# Substitutions in a minibinder against a Cocleimonas Fis family regulator

The target is a Fis family transcriptional regulator from Cocleimonas, possibly a single domain of it.

Target sequence: MKRNQKKIESSIVIALTDVCETLKEKYTGFLWLTHFVDYANFPQSLKLVFVFDTKISLENAMNDDLFKTIFVLTESRLKRESVTVKRIDKAVYFDTEEMGADVDNMKWCRKYS

Starting binder: MLAAMIRIARRIRRFLLRERDRRPATADVDGNTFQLRPEADGYIVEGDFREDDDTPDLRFWIGAR

Predicted complex (target, then binder):
Amino acid sequence: MKRNQKKIESSIVIALTDVCETLKEKYTGFLWLTHFVDYANFPQSLKLVFVFDTKISLENAMNDDLFKTIFVLTESRLKRESVTVKRIDKAVYFDTEEMGADVDNMKWCRKYS
Amino acid sequence: MLAAMIRIARRIRRFLLRERDRRPATADVDGNTFQLRPEADGYIVEGDFREDDDTPDLRFWIGAR
Repeated sequence: MKRNQKKIESSIVIALTDVCETLKEKYTGFLWLTHFVDYANFPQSLKLVFVFDTKISLENAMNDDLFKTIFVLTESRLKRESVTVKRIDKAVYFDTEEMGADVDNMKWCRKYS
Repeated sequence: MLAAMIRIARRIRRFLLRERDRRPATADVDGNTFQLRPEADGYIVEGDFREDDDTPDLRFWIGAR
């Protein structure tokens, strides 16, 4: 599982680098993203977290087609690296860096544990 | 789990933004040491949960700003 894991990991990172750069150009408040995966249950375990600077900037992005953009872009870039995720909408989560406002992903993301 | 993982990733990202000129190989967060490996425009981060088992390490990628 180690060598195949590393190839899959590299493919995911290549795709997500492109997604990250694209979102930074399109949405002013987008800061960073990260992913989590349990390779024992890949690709179903893949989780992607998109982090914005403030709740307001995330809300503005949502009003500027953020969900559709992320779903289409991320699925496309992963597929270009031979990674297919059947339910990309289940893999996408959002967060913010805003202090004093604990923006969890209640209305934008899948619920966590 | 996910909230805790995001919190760890956020702290490591803040460390990397401050220390990236030194090209650090590790980061210490909440008493745990994480290994850092540059990958593309970000870092692969591996945590050590191995105190007393063979459970896979916590492993994730942080995209650069």

All structures and binding outcomes here are computational predictions, not measurements.

## 1. Asp41Glu, Ile62Val and Gly63Tyr

The binder substitutions Asp41Glu, Ile62Val and Gly63Tyr are together predicted to benefit binding, and the variant becomes the running best. Position 63, in the binder's fourth strand, keeps its backbone hydrogen bond to target Leu33 and now sets a ring against target Cys20, Lys24 and Trp32. Val62 still touches target Trp32, and loop residue Glu41 still rests on target Thr17, near the like charge of Glu21. The ring plausibly covers surface that glycine leaves bare, although its contribution is not isolated.

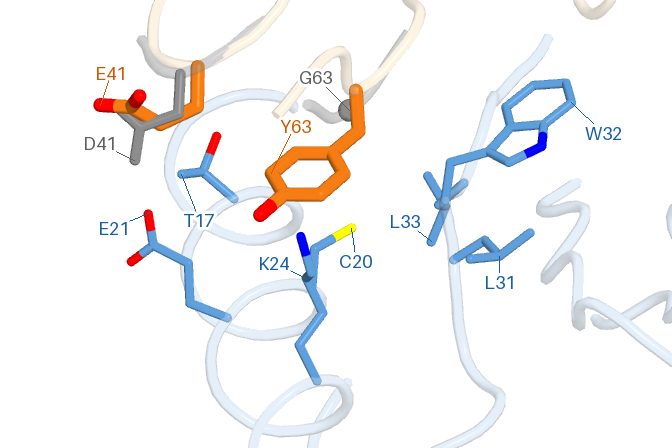
Gly63Tyr and Asp41Glu near target Thr17, Cys20, Glu21, Lys24 and Trp32, with old side chains in gray, new ones in orange and target residues in blue. Throughout, dashed lines are the polar contacts of just the one model drawn; the description keeps to bonds found in a majority of the models.

## 2. Arg13Val and Ile44Tyr

Arg13Val with Ile44Tyr greatly weakens predicted binding and is not kept. Val13, in the binder's first helix, still meets target Trp32, and Tyr44, in the third strand, still meets target Glu9. However, binder Arg37 loses its salt bridge to Glu9, and contacts with target Val13 and Thr34 lapse. The bulkier ring may disturb its neighbors, or valine may cover Trp32 less well.

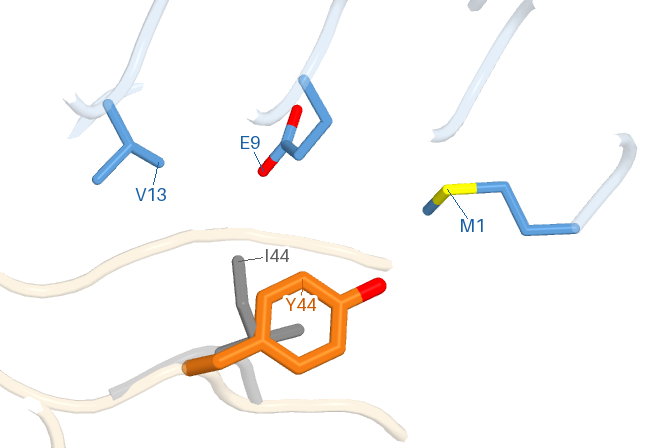
Ile44Tyr beside target Met1, Glu9 and Val13.

## 3. Met5Arg and Asp21Arg

With Met5Arg and Asp21Arg in the first helix, computed affinity increases relative to the running best, and both are carried forward. Arg5 lies against target Phe36 as methionine does, while binder position 21 has no stable contact in either form. Binder Val62 also reaches target Thr34. Arginine can pair its flat, charged tip with an aromatic ring, but the contacts do not reveal which substitution helps.

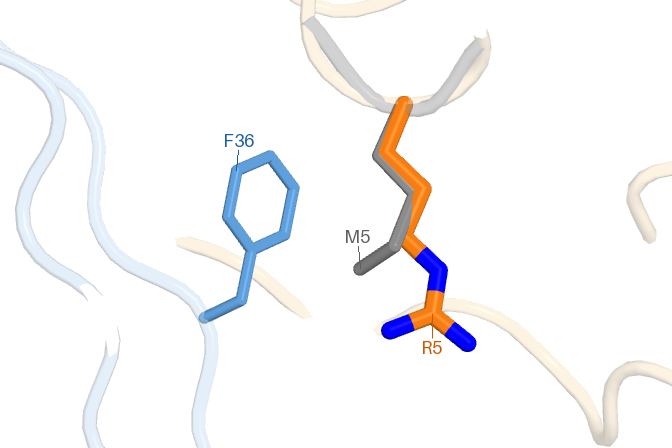
Met5Arg beside target Phe36.

## 4. Ala3Thr, Arg10Lys and Ile44His

Upon Ala3Thr, Arg10Lys and Ile44His, the complex is predicted to form less readily, so the running best stands. Binder Arg10 forms salt bridges with target Asp95 and Glu97. Lysine keeps the link to Asp95, leaving Glu97 to binder Arg13. His44 hydrogen-bonds to target Glu9, and Thr3 stays clear of the target. Binder Ala9, Glu39 and Ala40 lose their packing, which may outweigh the new interactions.

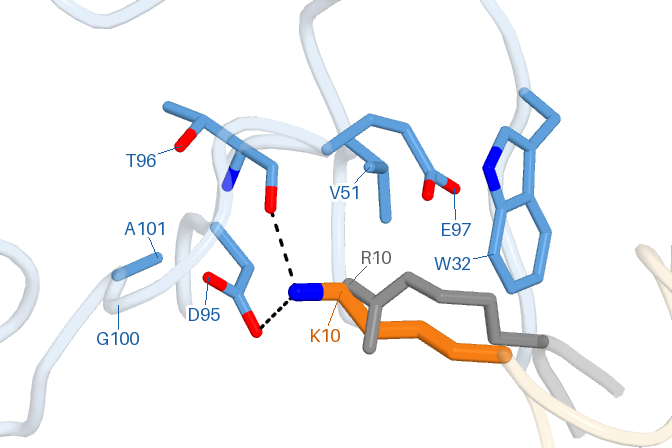
Arg10Lys near target Trp32, Asp95, Thr96 and Glu97.

## 5. Glu39His, Arg59His and Phe60Arg

The variant with Glu39His, Arg59His and Phe60Arg is predicted to bind worse and is dropped. Neighbors in the binder's fourth strand trade roles: His59 takes over target Phe36 from Phe60, while Arg60 takes over the salt bridge to target Glu9. His39, in the second strand, moves from target Val13 to Thr17, which binder residues 40 and 41 leave. The strand appears to slip, and histidine may be a poorer partner for Phe36.

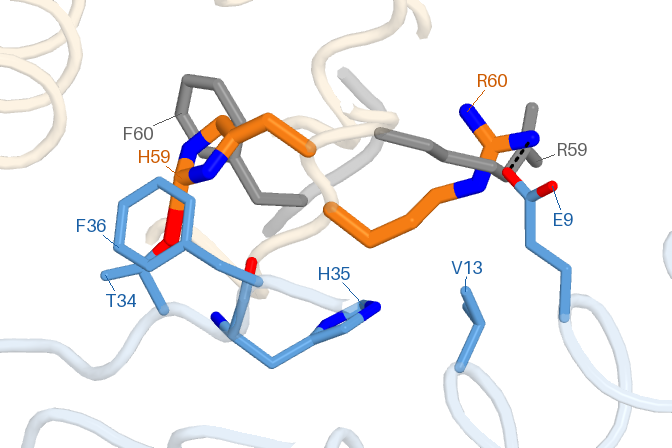
Phe60Arg and Arg59His near target Glu9, Val13, His35 and Phe36, with the old binder laid onto the new pose.

## 6. Arg10Ala

With Arg10Ala introduced alone, predicted affinity falls, and arginine stays. Alanine still touches target Trp32 but cannot form the salt bridges to Asp95 and Glu97. Farther away, binder Glu39, Ala40 and Trp61 lose contacts with target Val13, Thr17 and Leu16, respectively. The cost may therefore reflect how this particular design sits on the target helix as well as the missing charge.

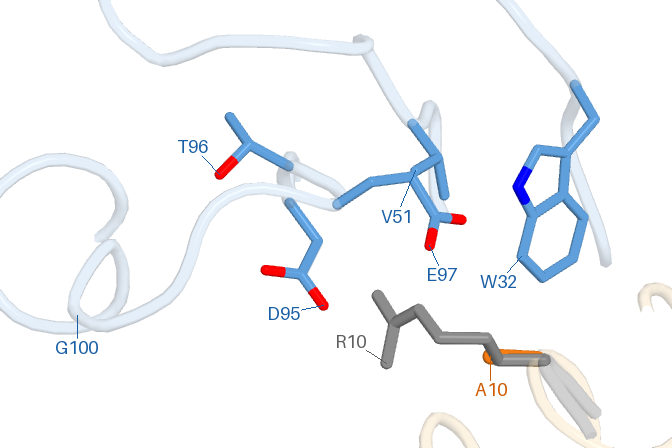
Arg10Ala near target Trp32, Asp95 and Glu97.

## 7. Glu39Tyr and Arg59Glu

Glu39Tyr and Arg59Glu together prove very harmful to modelled binding and are discarded. Tyr39 preserves the contact with target Val13, but Glu59 puts a negative charge beside target Glu9, where arginine forms a salt bridge. Binder Trp61 also loses its backbone pairing with target His35. Charge repulsion is the likeliest cause, though it is not tested alone.

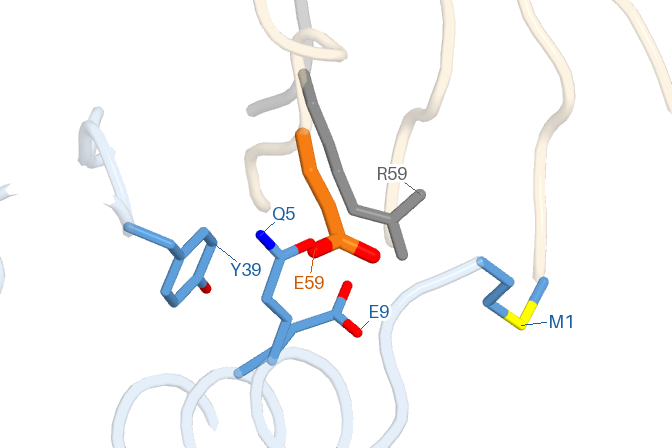
Arg59Glu near target Met1, Gln5 and Glu9.

## 8. Arg13Val, Glu41Arg and Tyr63Trp

Arg13Val, Glu41Arg and Tyr63Trp sharply weaken predicted binding and are not adopted. The binder shifts, with Arg41 leaving target Thr17 for a salt bridge to Glu25. Trp63 retains target Lys24 but loses Cys20, Trp32 and the hydrogen bond that tyrosine makes to Glu21, and its backbone pairs with target Leu31 in place of Leu33. Binder Val13 still touches target Trp32. The altered strand pairing suggests a poorer overall fit.

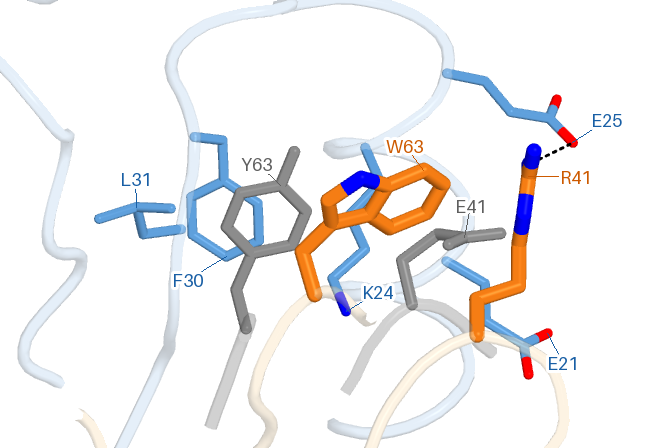
Tyr63Trp and Glu41Arg near target Glu21, Lys24, Glu25 and Leu31, with the old binder laid onto the new pose.

## 9. Arg5Leu, Arg13Tyr and Tyr63Ile

For Arg5Leu, Arg13Tyr and Tyr63Ile, computed affinity drops far below that of the running best, which is retained. Binder Leu5 and Tyr13 keep the contacts with target Phe36 and Trp32, respectively. Ile63 holds only target Cys20, giving up both the hydrogen bond to Glu21 and the backbone pairing with Leu33. Binder Arg59 also loses its salt bridge. Isoleucine probably lacks tyrosine's reach, but the other substitutions may share the blame.

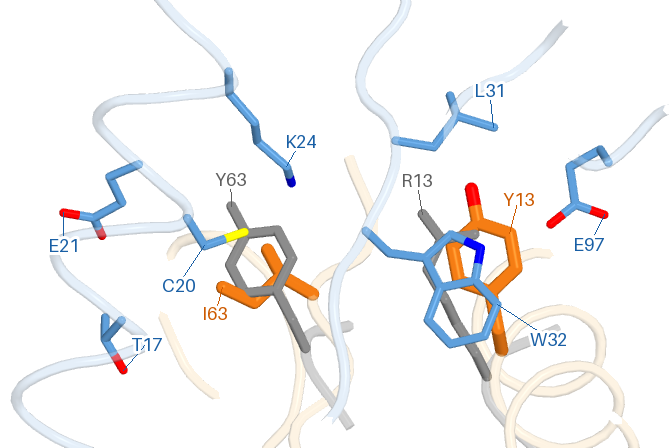
Tyr63Ile and Arg13Tyr near target Cys20, Glu21, Lys24 and Trp32.

## 10. Arg10Gln

Upon Arg10Gln, the complex is predicted to form about as readily, and the running best is unchanged. Glutamine packs against target Trp32 and Glu97 and hydrogen-bonds to the latter. A neutral polar side chain thus appears sufficient here, even without the salt bridges to target Asp95 and Glu97.

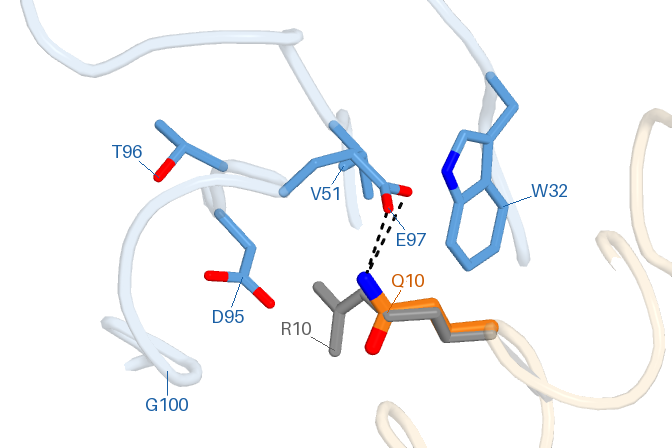
Arg10Gln near target Trp32, Asp95 and Glu97.

## 11. Ile6Glu and Arg13Tyr

The variant with Ile6Glu and Arg13Tyr is predicted to bind far worse and is dropped. The binder adopts a different pose. Glu6, in the first helix, abandons target Val49 for a salt bridge with Lys47, while Tyr13 spreads over target Trp32, Thr34, Phe36 and Val49 and hydrogen-bonds to Asp95. A charge probably suits the nonpolar site at Val49 poorly, and the tyrosine's added contacts do not rescue the design.

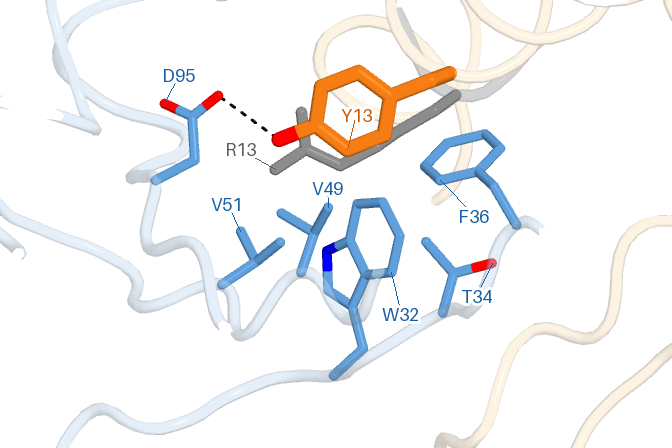
Arg13Tyr near target Trp32, Thr34, Phe36, Val49 and Asp95, with the old binder laid onto the new pose.

## 12. Arg10Gly and Arg13Lys

With Arg10Gly and Arg13Lys introduced, predicted affinity falls steeply, and neither is kept. Gly10 only grazes target Trp32, while Lys13 stays on that ring and gains a salt bridge to Glu97. The binder shifts, and its residues 40, 44 and 61 lose contacts along the target helix. Glycine may loosen the binder's own helix, and lysine may be an imperfect stand-in for Arg13.

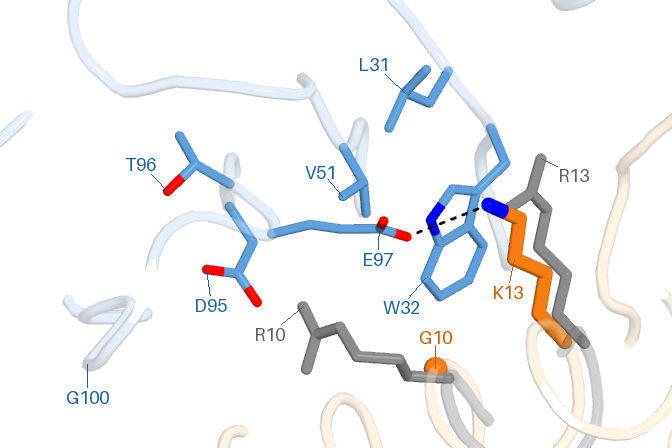
Arg10Gly and Arg13Lys near target Trp32, Asp95 and Glu97.

## 13. Ala40Leu

Ala40Leu alone is predicted to benefit binding and joins the running best. Alanine in this binder loop touches only target Thr17, whereas leucine extends to Val13 and Ile14 on the same helix. Burying this nonpolar patch probably explains the gain. Elsewhere, binder Leu58 meets target Phe36, and binder Trp61 stops packing against target His35.

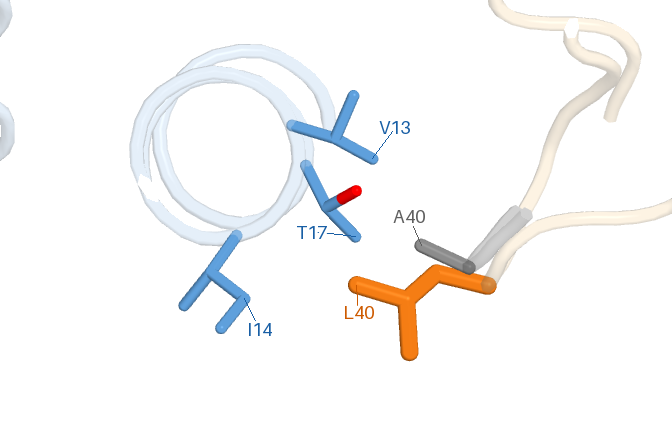
Ala40Leu beside target Val13, Ile14 and Thr17.

## 14. Ile6Val, Arg37Thr and Asp57His

Ile6Val, Arg37Thr and Asp57His together improve predicted binding and are carried forward. Binder Val6 keeps target Val49 but no longer reaches Met106. Thr37, in the second strand, gives up a marginal contact with target Glu9, and position 57, in the fourth, has no stable contact before or after. Binder Leu58 leaves target Phe36. These changes do not explain the improvement.

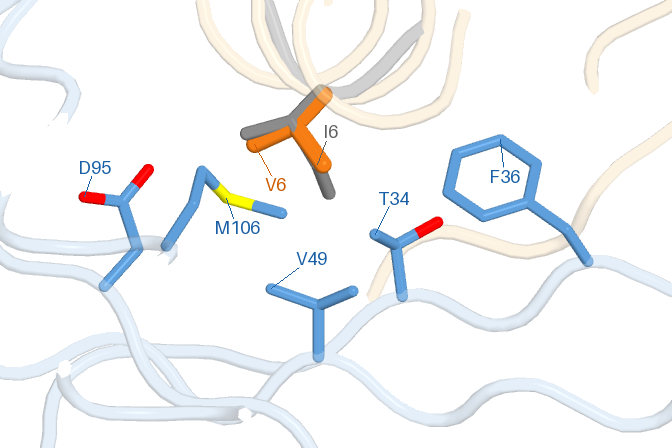
Ile6Val near target Phe36, Val49 and Met106.

## 15. Leu40Tyr, Ile44Lys and Trp61His

For Leu40Tyr, Ile44Lys and Trp61His, computed affinity decreases greatly relative to the running best, which stands. Binder Trp61 spans target Val13, Leu16 and Thr17. Of these, the smaller histidine keeps only Val13, and it also loses the backbone pairing with target His35. Tyr40 leaves target Thr17, and Lys44 makes no stable contact despite a charge opposite to that of target Glu9. Poorer coverage of the target helix is a plausible cause.

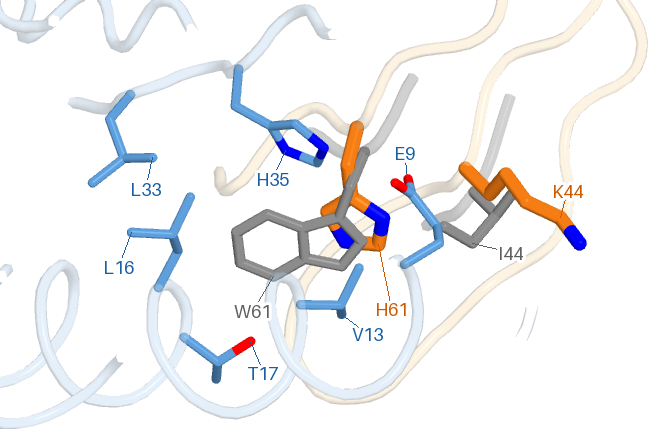
Trp61His and Ile44Lys near target Glu9, Val13, Leu16, Thr17 and His35.

## 16. Arg50Ile and Thr55Pro

Upon Arg50Ile and Thr55Pro, the complex is predicted to form much less readily, and the variant is set aside. Neither binder loop position has a stable target contact in the running best, and the variant cannot be placed on the target reliably. The substitutions may disturb the loop leading into the fourth strand, but this is conjecture.

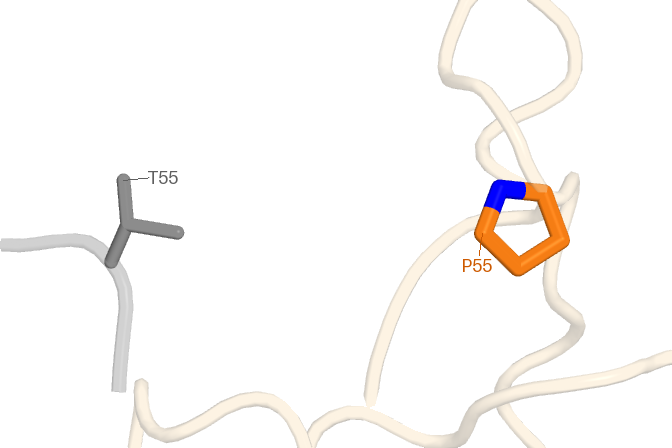
Thr55Pro, with the variant laid onto the earlier design's pose and no target residue close enough to draw.

## 17. Arg10Ala and Glu39Tyr

The variant with Arg10Ala and Glu39Tyr shows no clear gain or loss in predicted binding and is not adopted. Ala10 again keeps target Trp32 and forfeits the salt bridges. Tyr39 retains target Val13 and adds a hydrogen bond to Ser10. That bond might compensate, or the running best may now depend less on Arg10. The tolerance of Tyr39 also points to Arg59Glu as the main liability in step 7.

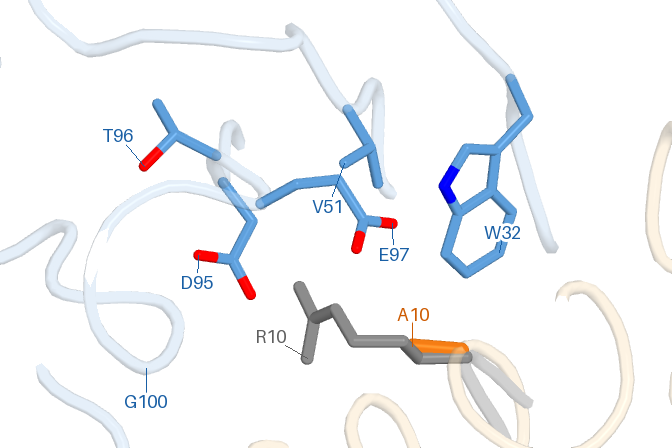
Arg10Ala near target Trp32, Asp95 and Glu97.

## 18. Arg10Ala and Gln35Ala

With Arg10Ala and Gln35Ala introduced, predicted affinity holds roughly steady, and the running best remains. Binder position 35, in the second strand, has no stable target contact in either form. The Arg10 salt bridges disappear, as does packing on target Thr17 by Leu40 and on target Thr34 by Val62. No new contact compensates, which suggests that the substitutions kept since step 6 make Arg10 less important.

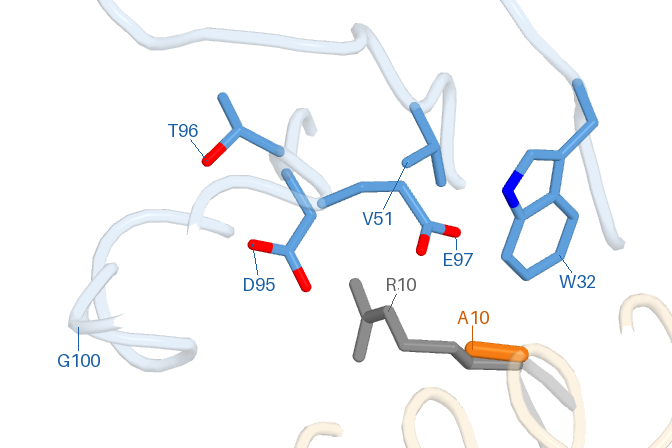
Arg10Ala near target Trp32, Asp95, Thr96 and Glu97.

## The final design and what the target favors

The best design is that of step 14, which also carries the substitutions of steps 1, 3 and 13. It is predicted to bind far better than the starting binder, with a confidently modelled interface.

Final binder: MLAARVRIARRIRRFLLRERRRRPATADVDGNTFQLTPELEGYIVEGDFREDDDTPHLRFWVYAR

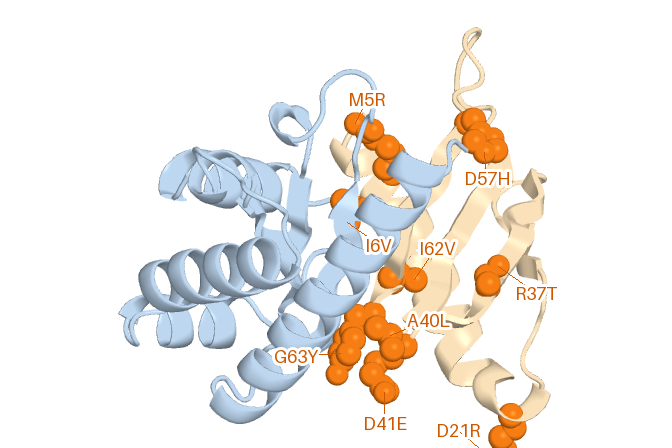
The whole final complex, with the target in pale blue, the binder in pale orange and side chains that differ from the start as orange spheres.

The predictions favor a binder strand that pairs with the target backbone at Leu33 to His35 while its side chains cover the adjacent helix. Binder Trp61 supplies a large ring over target Val13, Leu16 and Thr17, and Tyr63 reaches target Cys20, Lys24 and Trp32 while hydrogen-bonding to Glu21. Leucine at binder position 40, against target Val13 and Ile14, is the only gain traced to a single substitution. Binder Phe60 covers target Phe36, and Arg59 offers a positive charge to target Glu9.

On the binder helix, the predictions favor a nonpolar residue at position 6 against target Val49, and arginines at positions 5 and 13 against target Phe36 and Trp32. Position 10 is more permissive: glutamine matches arginine, and alanine is costly in an earlier design but tolerated in variants of the final one.

Every variant that replaces binder Arg13 or Ile44 is predicted to bind worse, though neither is changed alone. With the same caveat, the predictions argue against an acid at binder position 6 or 59, glycine at 10, replacing Phe60, Trp61 or Tyr63, and the loop pair Arg50Ile and Thr55Pro. New salt bridges or hydrogen bonds do not appear to repay the loss of strand pairing or nonpolar packing.